The target is a ubiquitin Mut7-C domain-containing protein from Chloroflexota, and the sequence used here may be just one domain of it.

Target sequence: MKVHVKLLATYHKYLPPDAEGSTYPVEVEPGTTVDELVAALPVPGGDASVILVNGRGPQPGQILQEGDVVCLFPAIAGG

The starting binder is a helical minibinder of 68 residues.

Starting sequence: PNEKEEAREIYEVFKEFLERNEDVLSPKDVKEMKDIIKEFEAAGGTDPALAEKMLSMMQRLVKKLFGQ

The two are predicted to dock like this:
Amino acid sequence: MKVHVKLLATYHKYLPPDAEGSTYPVEVEPGTTVDELVAALPVPGGDASVILVNGRGPQPGQILQEGDVVCLFPAIAGG
Amino acid sequence: PNEKEEAREIYEVFKEFLERNEDVLSPKDVKEMKDIIKEFEAAGGTDPALAEKMLSMMQRLVKKLFGQ
Repeated sequence: MKVHVKLLATYHKYLPPDAEGSTYPVEVEPGTTVDELVAALPVPGGDASVILVNGRGPQPGQILQEGDVVCLFPAIAGG
Repeated sequence: PNEKEEAREIYEVFKEFLERNEDVLSPKDVKEMKDIIKEFEAAGGTDPALAEKMLSMMQRLVKKLFGQ
């Protein structure tokens, strides 16, 4: 199952070396949660990141769907 | 990515956030978001200080609306 990760601002430094922009595809197992995906990414964990899925804040335990765009950027107050 | 490209990326995410959440945003918050969008566009569509303001506002609104 394919989803997309978009990294903004200072998180550009965590983009894969072969990424051609700020968004790249990620393969995940069906049933993977948003939190599980984010925990596997090289970005700061916990309250350090703002998370959007298709432009909305995710619900607790939200399961990823095919083609979801997960956008992450640093939480300024948490930095 | 240069500052102009980064600012445009943030602006696009900000517009999507407004579009996707208009049903749960207060009228005041919608107006503030629309005002910043107009300001960004009037300044030439690449102002990094306004893009940073957009990120800060999205962080605050996500916390308010979704408890992040």

The site is a largely hydrophobic stretch of the target's strands, including Leu8, Val50, Leu52, Cys71 and Phe73. Around it lie His12, a loop from Asn54 to Pro58, and a tail from Ala75 to Gly79. The binder faces it with its first and third helices. Every structure and outcome here is computed by a predictive model, and none is measured.

What does F66M, in the binder's third helix, do to the starting design?

Result: It is predicted to be deleterious. Phe66 rests against the target's Arg56 and Gly57, while methionine reaches only Gly57. A broad ring probably covers this loop better than a flexible chain does. The starting design remains the current lead.

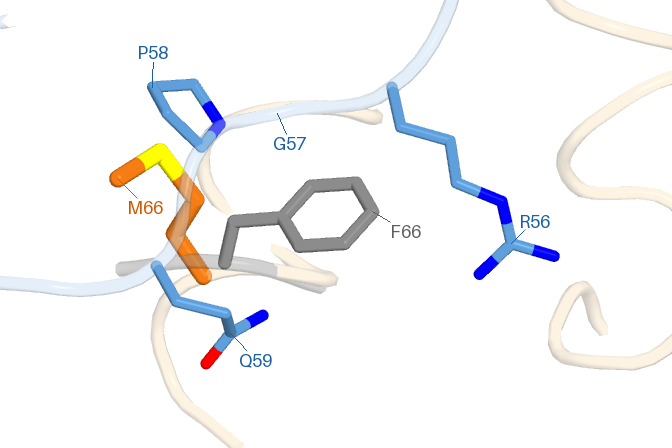
F66M near target Arg56, Gly57 and Pro58, with the old side chain in gray, the new one in orange and target residues in blue. Dashes in these pictures mark polar contacts in a single prediction; the text counts only contacts that most of the models share.

How does Q59T, also in the third helix, fare?

Result: The replacement is predicted to stabilize the complex, and this design becomes the current lead. Like glutamine, threonine touches the target's Val50 and Ala75 and hydrogen bonds to the backbone of Ile76. Binder Ser56 gains contact with Ile76, while Glu6 loses Ala9 and Phe66 loses Arg56. A shorter side chain making the same contacts may let the helix sit closer to the tail.

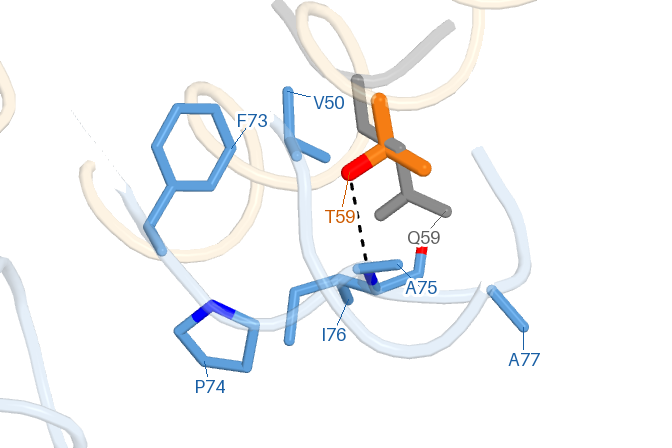
Q59T with target Val50, Phe73, Ala75 and Ile76.

What happens with N21P, late in the first helix?

Result: The predicted effect is deleterious. Asn21 hydrogen bonds to the backbone of target Gly55 and leans on Arg56. Proline holds no lasting contact, although binder Arg20 picks up packing with Arg56. Proline cannot donate a hydrogen bond and may also distort the helix. It is not kept.

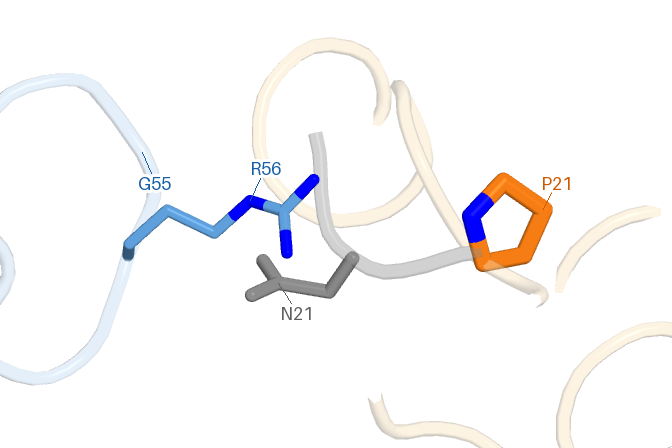
N21P beside target Gly55 and Arg56.

Does S56V, in the third helix, make a difference?

Result: It is predicted to be neutral. Valine keeps serine's contact with target Ile76 but loses its hydrogen bond to the Gly79 backbone, while binder Thr59 gains packing against Ile76. The hydroxyl therefore seems dispensable. The current lead stands.

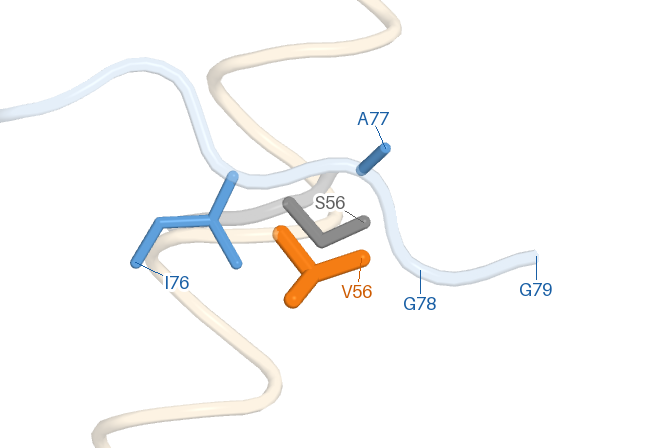
S56V along the target's tail, Ile76 to Gly79.

What if E9P and F17M in the first helix are combined with R60M in the third?

Result: Together they are predicted to destabilize the complex severely, and the model cannot place the binder reliably. In the current lead, Glu9 hydrogen bonds to target His12 and Ser22, Phe17 lies against Leu52, and Arg60 grazes Gly79. A proline inside the helix is a plausible culprit, but this trial cannot separate the replacements. None is kept.

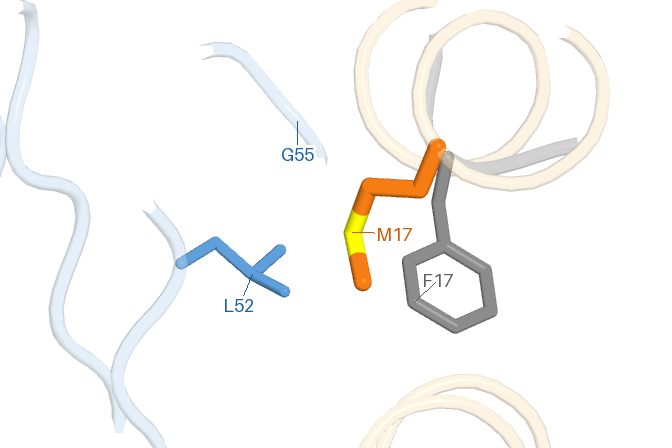
F17M near target Leu52 and Gly55, with the variant laid onto the earlier design's pose.

How does the binder respond to P1L at its N-terminus, with E9S and R20K?

Result: The set is predicted to be deleterious and is dropped. Leu1 extends proline's contact with target His12 to Gly21 and Ser22. Lys20 retains arginine's contacts with the Gly55 loop and adds packing against Arg56. Ser9, however, loses the hydrogen bonds to His12 and Ser22, probably because it is too short. That loss may outweigh the gains.

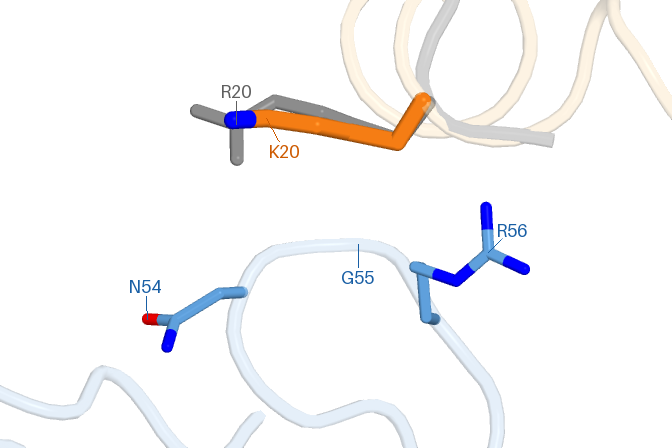
R20K with target Asn54, Gly55 and Arg56.

What comes of E6Q and E9A in the first helix, plus Q68F at the C-terminus?

Result: They are predicted to destabilize the complex, so the current lead is unchanged. Gln6 touches target His12 just as glutamate does, but Ala9 cannot form Glu9's hydrogen bonds. Gln68 lies against Ile51 and bonds to its backbone, whereas phenylalanine finds no stable partner. Either polar loss could be responsible.

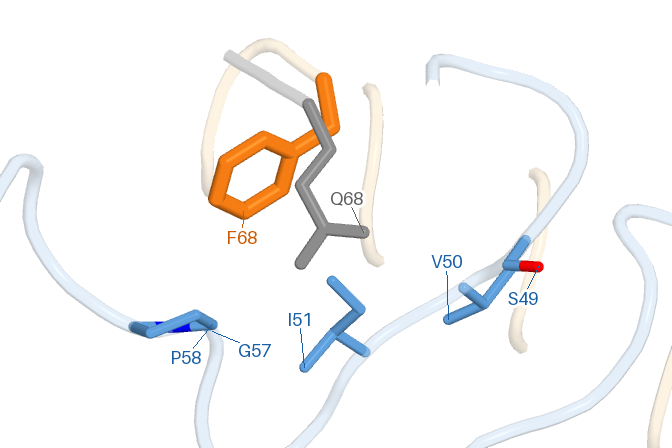
Q68F near target Ser49, Val50 and Ile51.

What is the effect of P1Q alone?

Result: The prediction is neutral, and the replacement is not adopted. Glutamine gives up proline's contact with target His12, while binder Glu6 regains Ala9. The N-terminal contact appears to matter little.

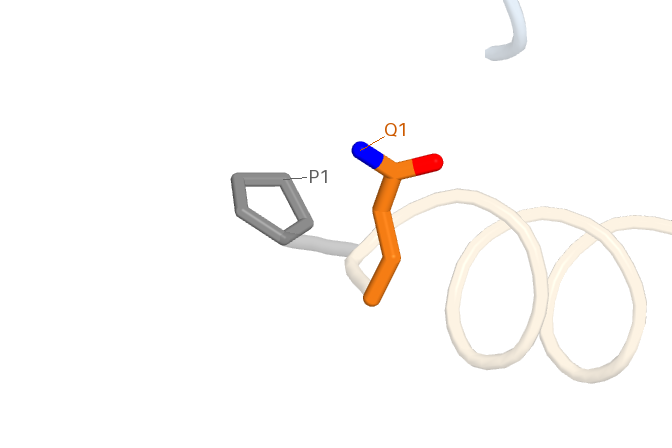
P1Q, with the old binder laid onto the new pose and no target residue close enough to draw.

Where does E6I in the first helix, with S56A and V62S in the third, leave the design?

Result: This combination is predicted to be beneficial and becomes the current lead, with Thr59 retained. Ile6 only brushes target Ala9 and His12. Ala56 keeps Ile76 but loses the Gly79 hydrogen bond, and Ser62 has less contact with Val50 than valine does. The gains appear elsewhere: binder Thr59 meets Ile76, Arg60 bonds to the Gly79 backbone, and Phe66 recovers Arg56. Smaller side chains may let the third helix settle better, though no single replacement can be credited.

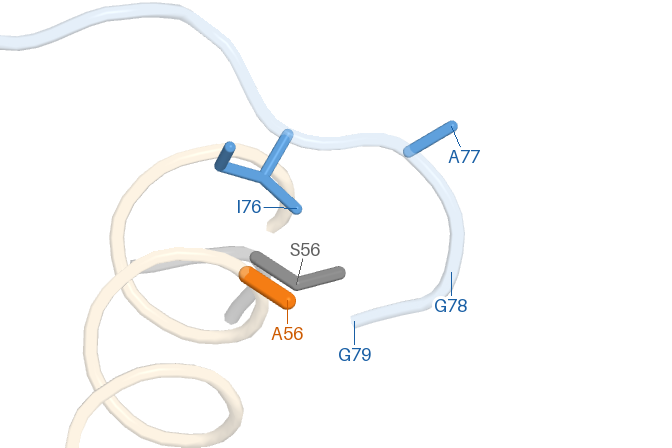
S56A beside target Ile76, Ala77, Gly78 and Gly79.

What follows from E16D in the first helix, with L55F and R60S in the third?

Result: A strongly deleterious effect is predicted, and the set is discarded. Asp16 hardly reaches target Gly55, which glutamate touches, and Ser60 loses arginine's bond to Gly79. Leu55 sits against Phe73 and Ile76; phenylalanine keeps Phe73 but trades Ile76 for Ala9, Pro74 and Ala77. Binder Ala56 and Thr59 also lose their hold on Ile76, suggesting that the helix is displaced from the tail.

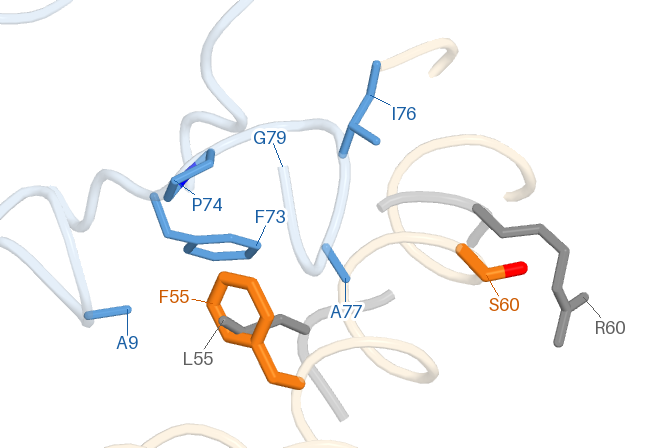
L55F and R60S with target Phe73, Pro74, Ile76 and Gly79.

And if E16D is instead paired with M58Q and F66V in the third helix?

Result: The complex is predicted to be greatly destabilized. Asp16 again makes only faint contact. Gln58 still meets target Phe73, but puts a polar amide where methionine offers a nonpolar surface. Val66 loses Arg56 and Gly57, and binder Arg60 and Gln68 lose their backbone hydrogen bonds. The damage may well be shared, and nothing is carried forward.

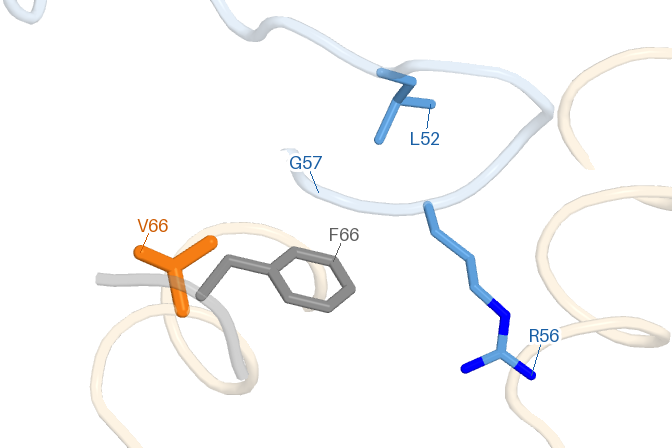
F66V near target Leu52, Arg56 and Gly57.

What does L55V do on its own?

Result: It is predicted to be strongly deleterious and is set aside. Valine touches the same target residues as leucine, Phe73 and Ile76, and the first helix even gains contacts, so the contacts do not explain the drop. Valine is shorter and less favorable in helices, which suggests that leucine's particular shape matters here.

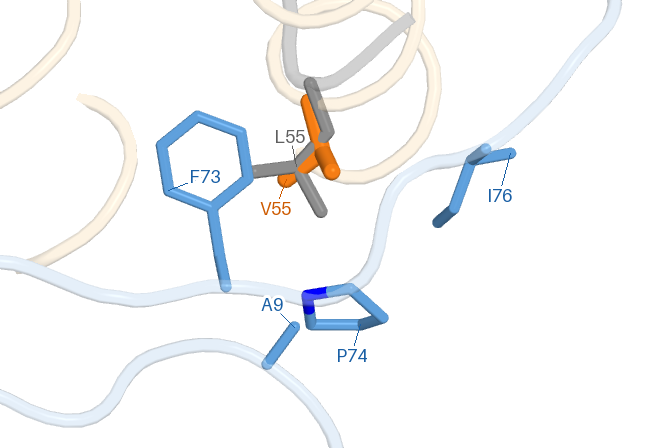
L55V with target Ala9, Phe73, Pro74 and Ile76.

How do I10R and R20K in the first helix work out alongside Q68R?

Result: The prediction is a large destabilization, and the current lead stays. Position 10 has only marginal contact either way. Lys20 loses arginine's hydrogen bond to the target's Asn54 backbone. Arg68 forms a salt bridge with Asp35 but gives up the Ile51 backbone bond, and binder Leu55 and Ala56 lose Ile76. The new charge pair evidently does not rescue this combination.

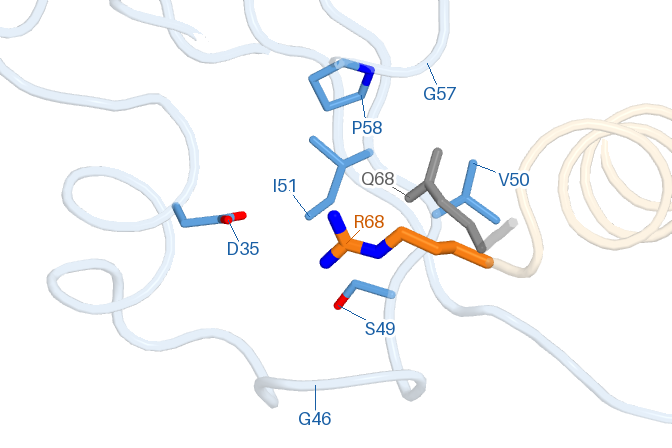
Q68R with target Asp35, Val50 and Ile51.

What about F17T in the first helix, with E52Y and L55Y in the third?

Result: These replacements are predicted to be highly deleterious and are not kept. Thr17 retains little of phenylalanine's contact with target Leu52. Tyr52 lies against Ile76, which glutamate only skims, and Tyr55 adds a hydrogen bond to the Pro74 backbone. Yet binder Ala56 loses Ile76, and Thr59 and Arg60 lose their bonds to the tail. The rings may crowd their neighbors out, though the loss at position 17 could also contribute.

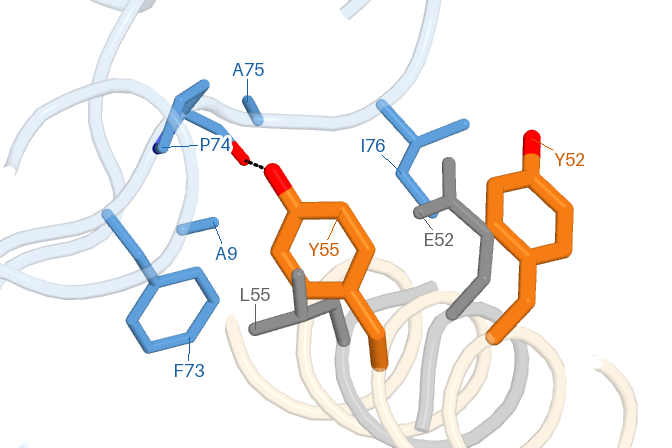
L55Y and E52Y with target Phe73, Pro74 and Ile76.

Does K28A, in the second helix, change anything?

Result: A neutral effect is predicted. Neither lysine nor alanine makes lasting contact with the target, which probably explains the tolerance. The current lead keeps Lys28.

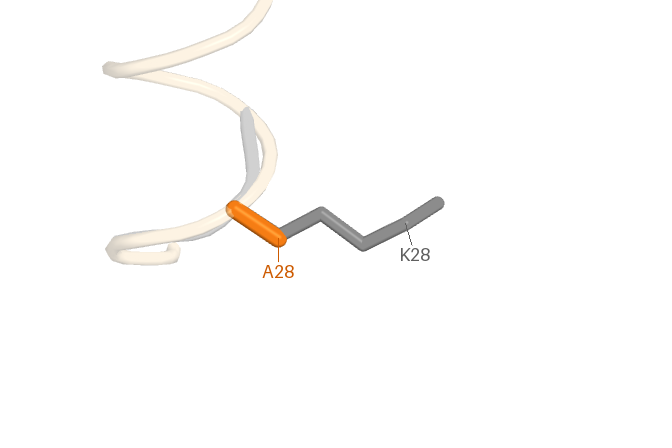
K28A, with no target residue close enough to draw.

What happens when the first helix carries E9K, E16M and N21W?

Result: The trio is predicted to destabilize the complex drastically, with no dependable binding arrangement emerging. In the current lead, Glu9 bonds to target His12, Glu16 touches Gly55, and Asn21 bonds to the Gly55 backbone. Reversing a charge while adding hydrophobic bulk could disrupt both ends of the helix. All are dropped.

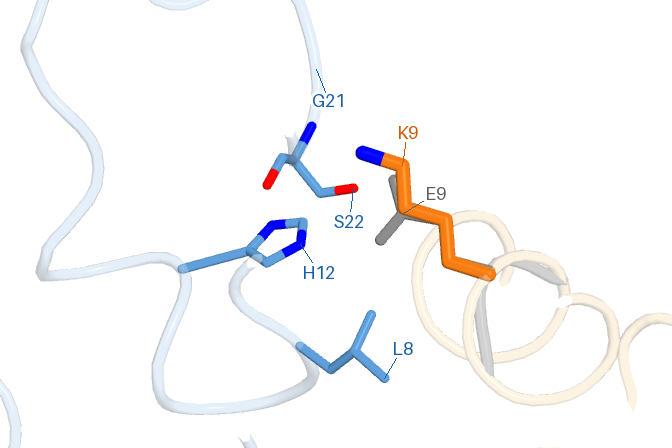
E9K near target Leu8, His12 and Ser22, with the variant laid onto the earlier design's pose.

How does L65I, late in the third helix, turn out?

Result: It is predicted to be neutral and is not adopted. Neither side chain consistently engages the target, and their similar size and hydrophobicity probably leave the binder much as it is.

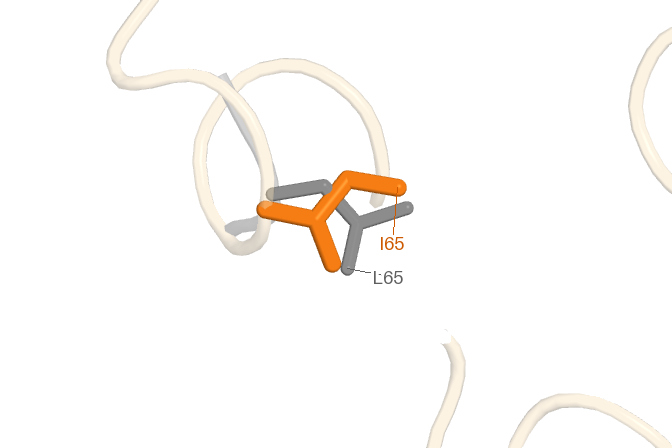
L65I, with no target residue near enough to show.

What does M58V alone do in the third helix?

Result: The replacement is predicted to be deleterious, and Met58 stays. Both side chains touch target Phe73, so the contacts give no clear reason. Methionine's long, flexible, nonpolar chain may fit the ring better than short valine or the polar glutamine tried earlier.

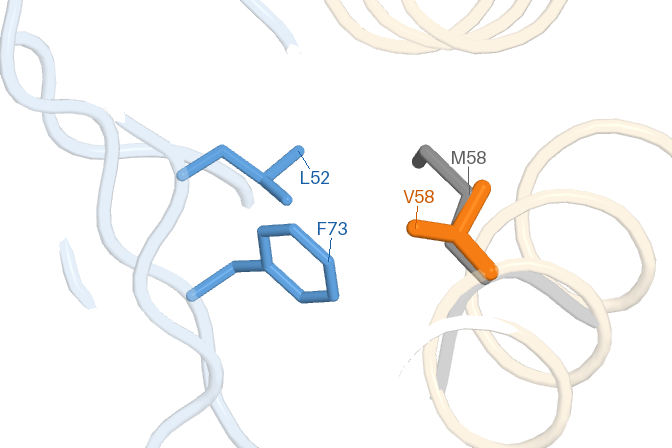
M58V with target Leu52 and Phe73.

The best design overall carries Q59T together with E6I, S56A and V62S. Its modelled interface is confident, and it is predicted to form a much more stable complex than the starting design.

Final sequence: PNEKEIAREIYEVFKEFLERNEDVLSPKDVKEMKDIIKEFEAAGGTDPALAEKMLAMMTRLSKKLFGQ

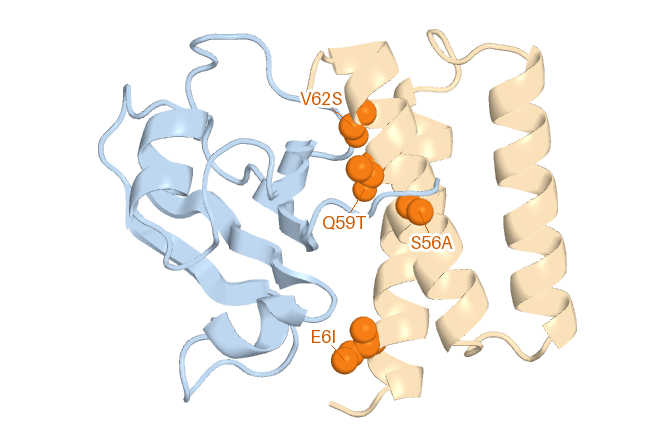
The whole final complex, with the target in pale blue, the binder in pale orange and side chains that differ from the start as orange spheres.

For this target, the predictions favor nonpolar side chains of the right shape over the strands. Binder Leu55 and Met58 meet target Phe73, and valine is deleterious at either position. Val13 covers Leu8 and Cys71, Phe17 covers Leu52, and Phe66 offers a ring to Arg56 and Gly57. Along the target's tail, they favor compact Thr59 and a small residue at 56, with Arg60 reaching Gly79.

Around the edge, the predictions favor keeping polar partners: binder Asn21 for the Gly55 backbone, Glu9 for His12, Arg20 for Asn54 and Gln68 for Ile51. Of these, only Asn21 is tested alone. Glu16 against Gly55 is changed only in combinations, and Asp23's salt bridge to Arg56 is untested. Positions 1, 28 and 65 tolerate the single replacements tried.

The patterns to avoid, on this computed evidence, are proline in the first helix, smaller side chains at 66, and combinations that add aromatic bulk at 55 or loosen the third helix's hold on target Ile76.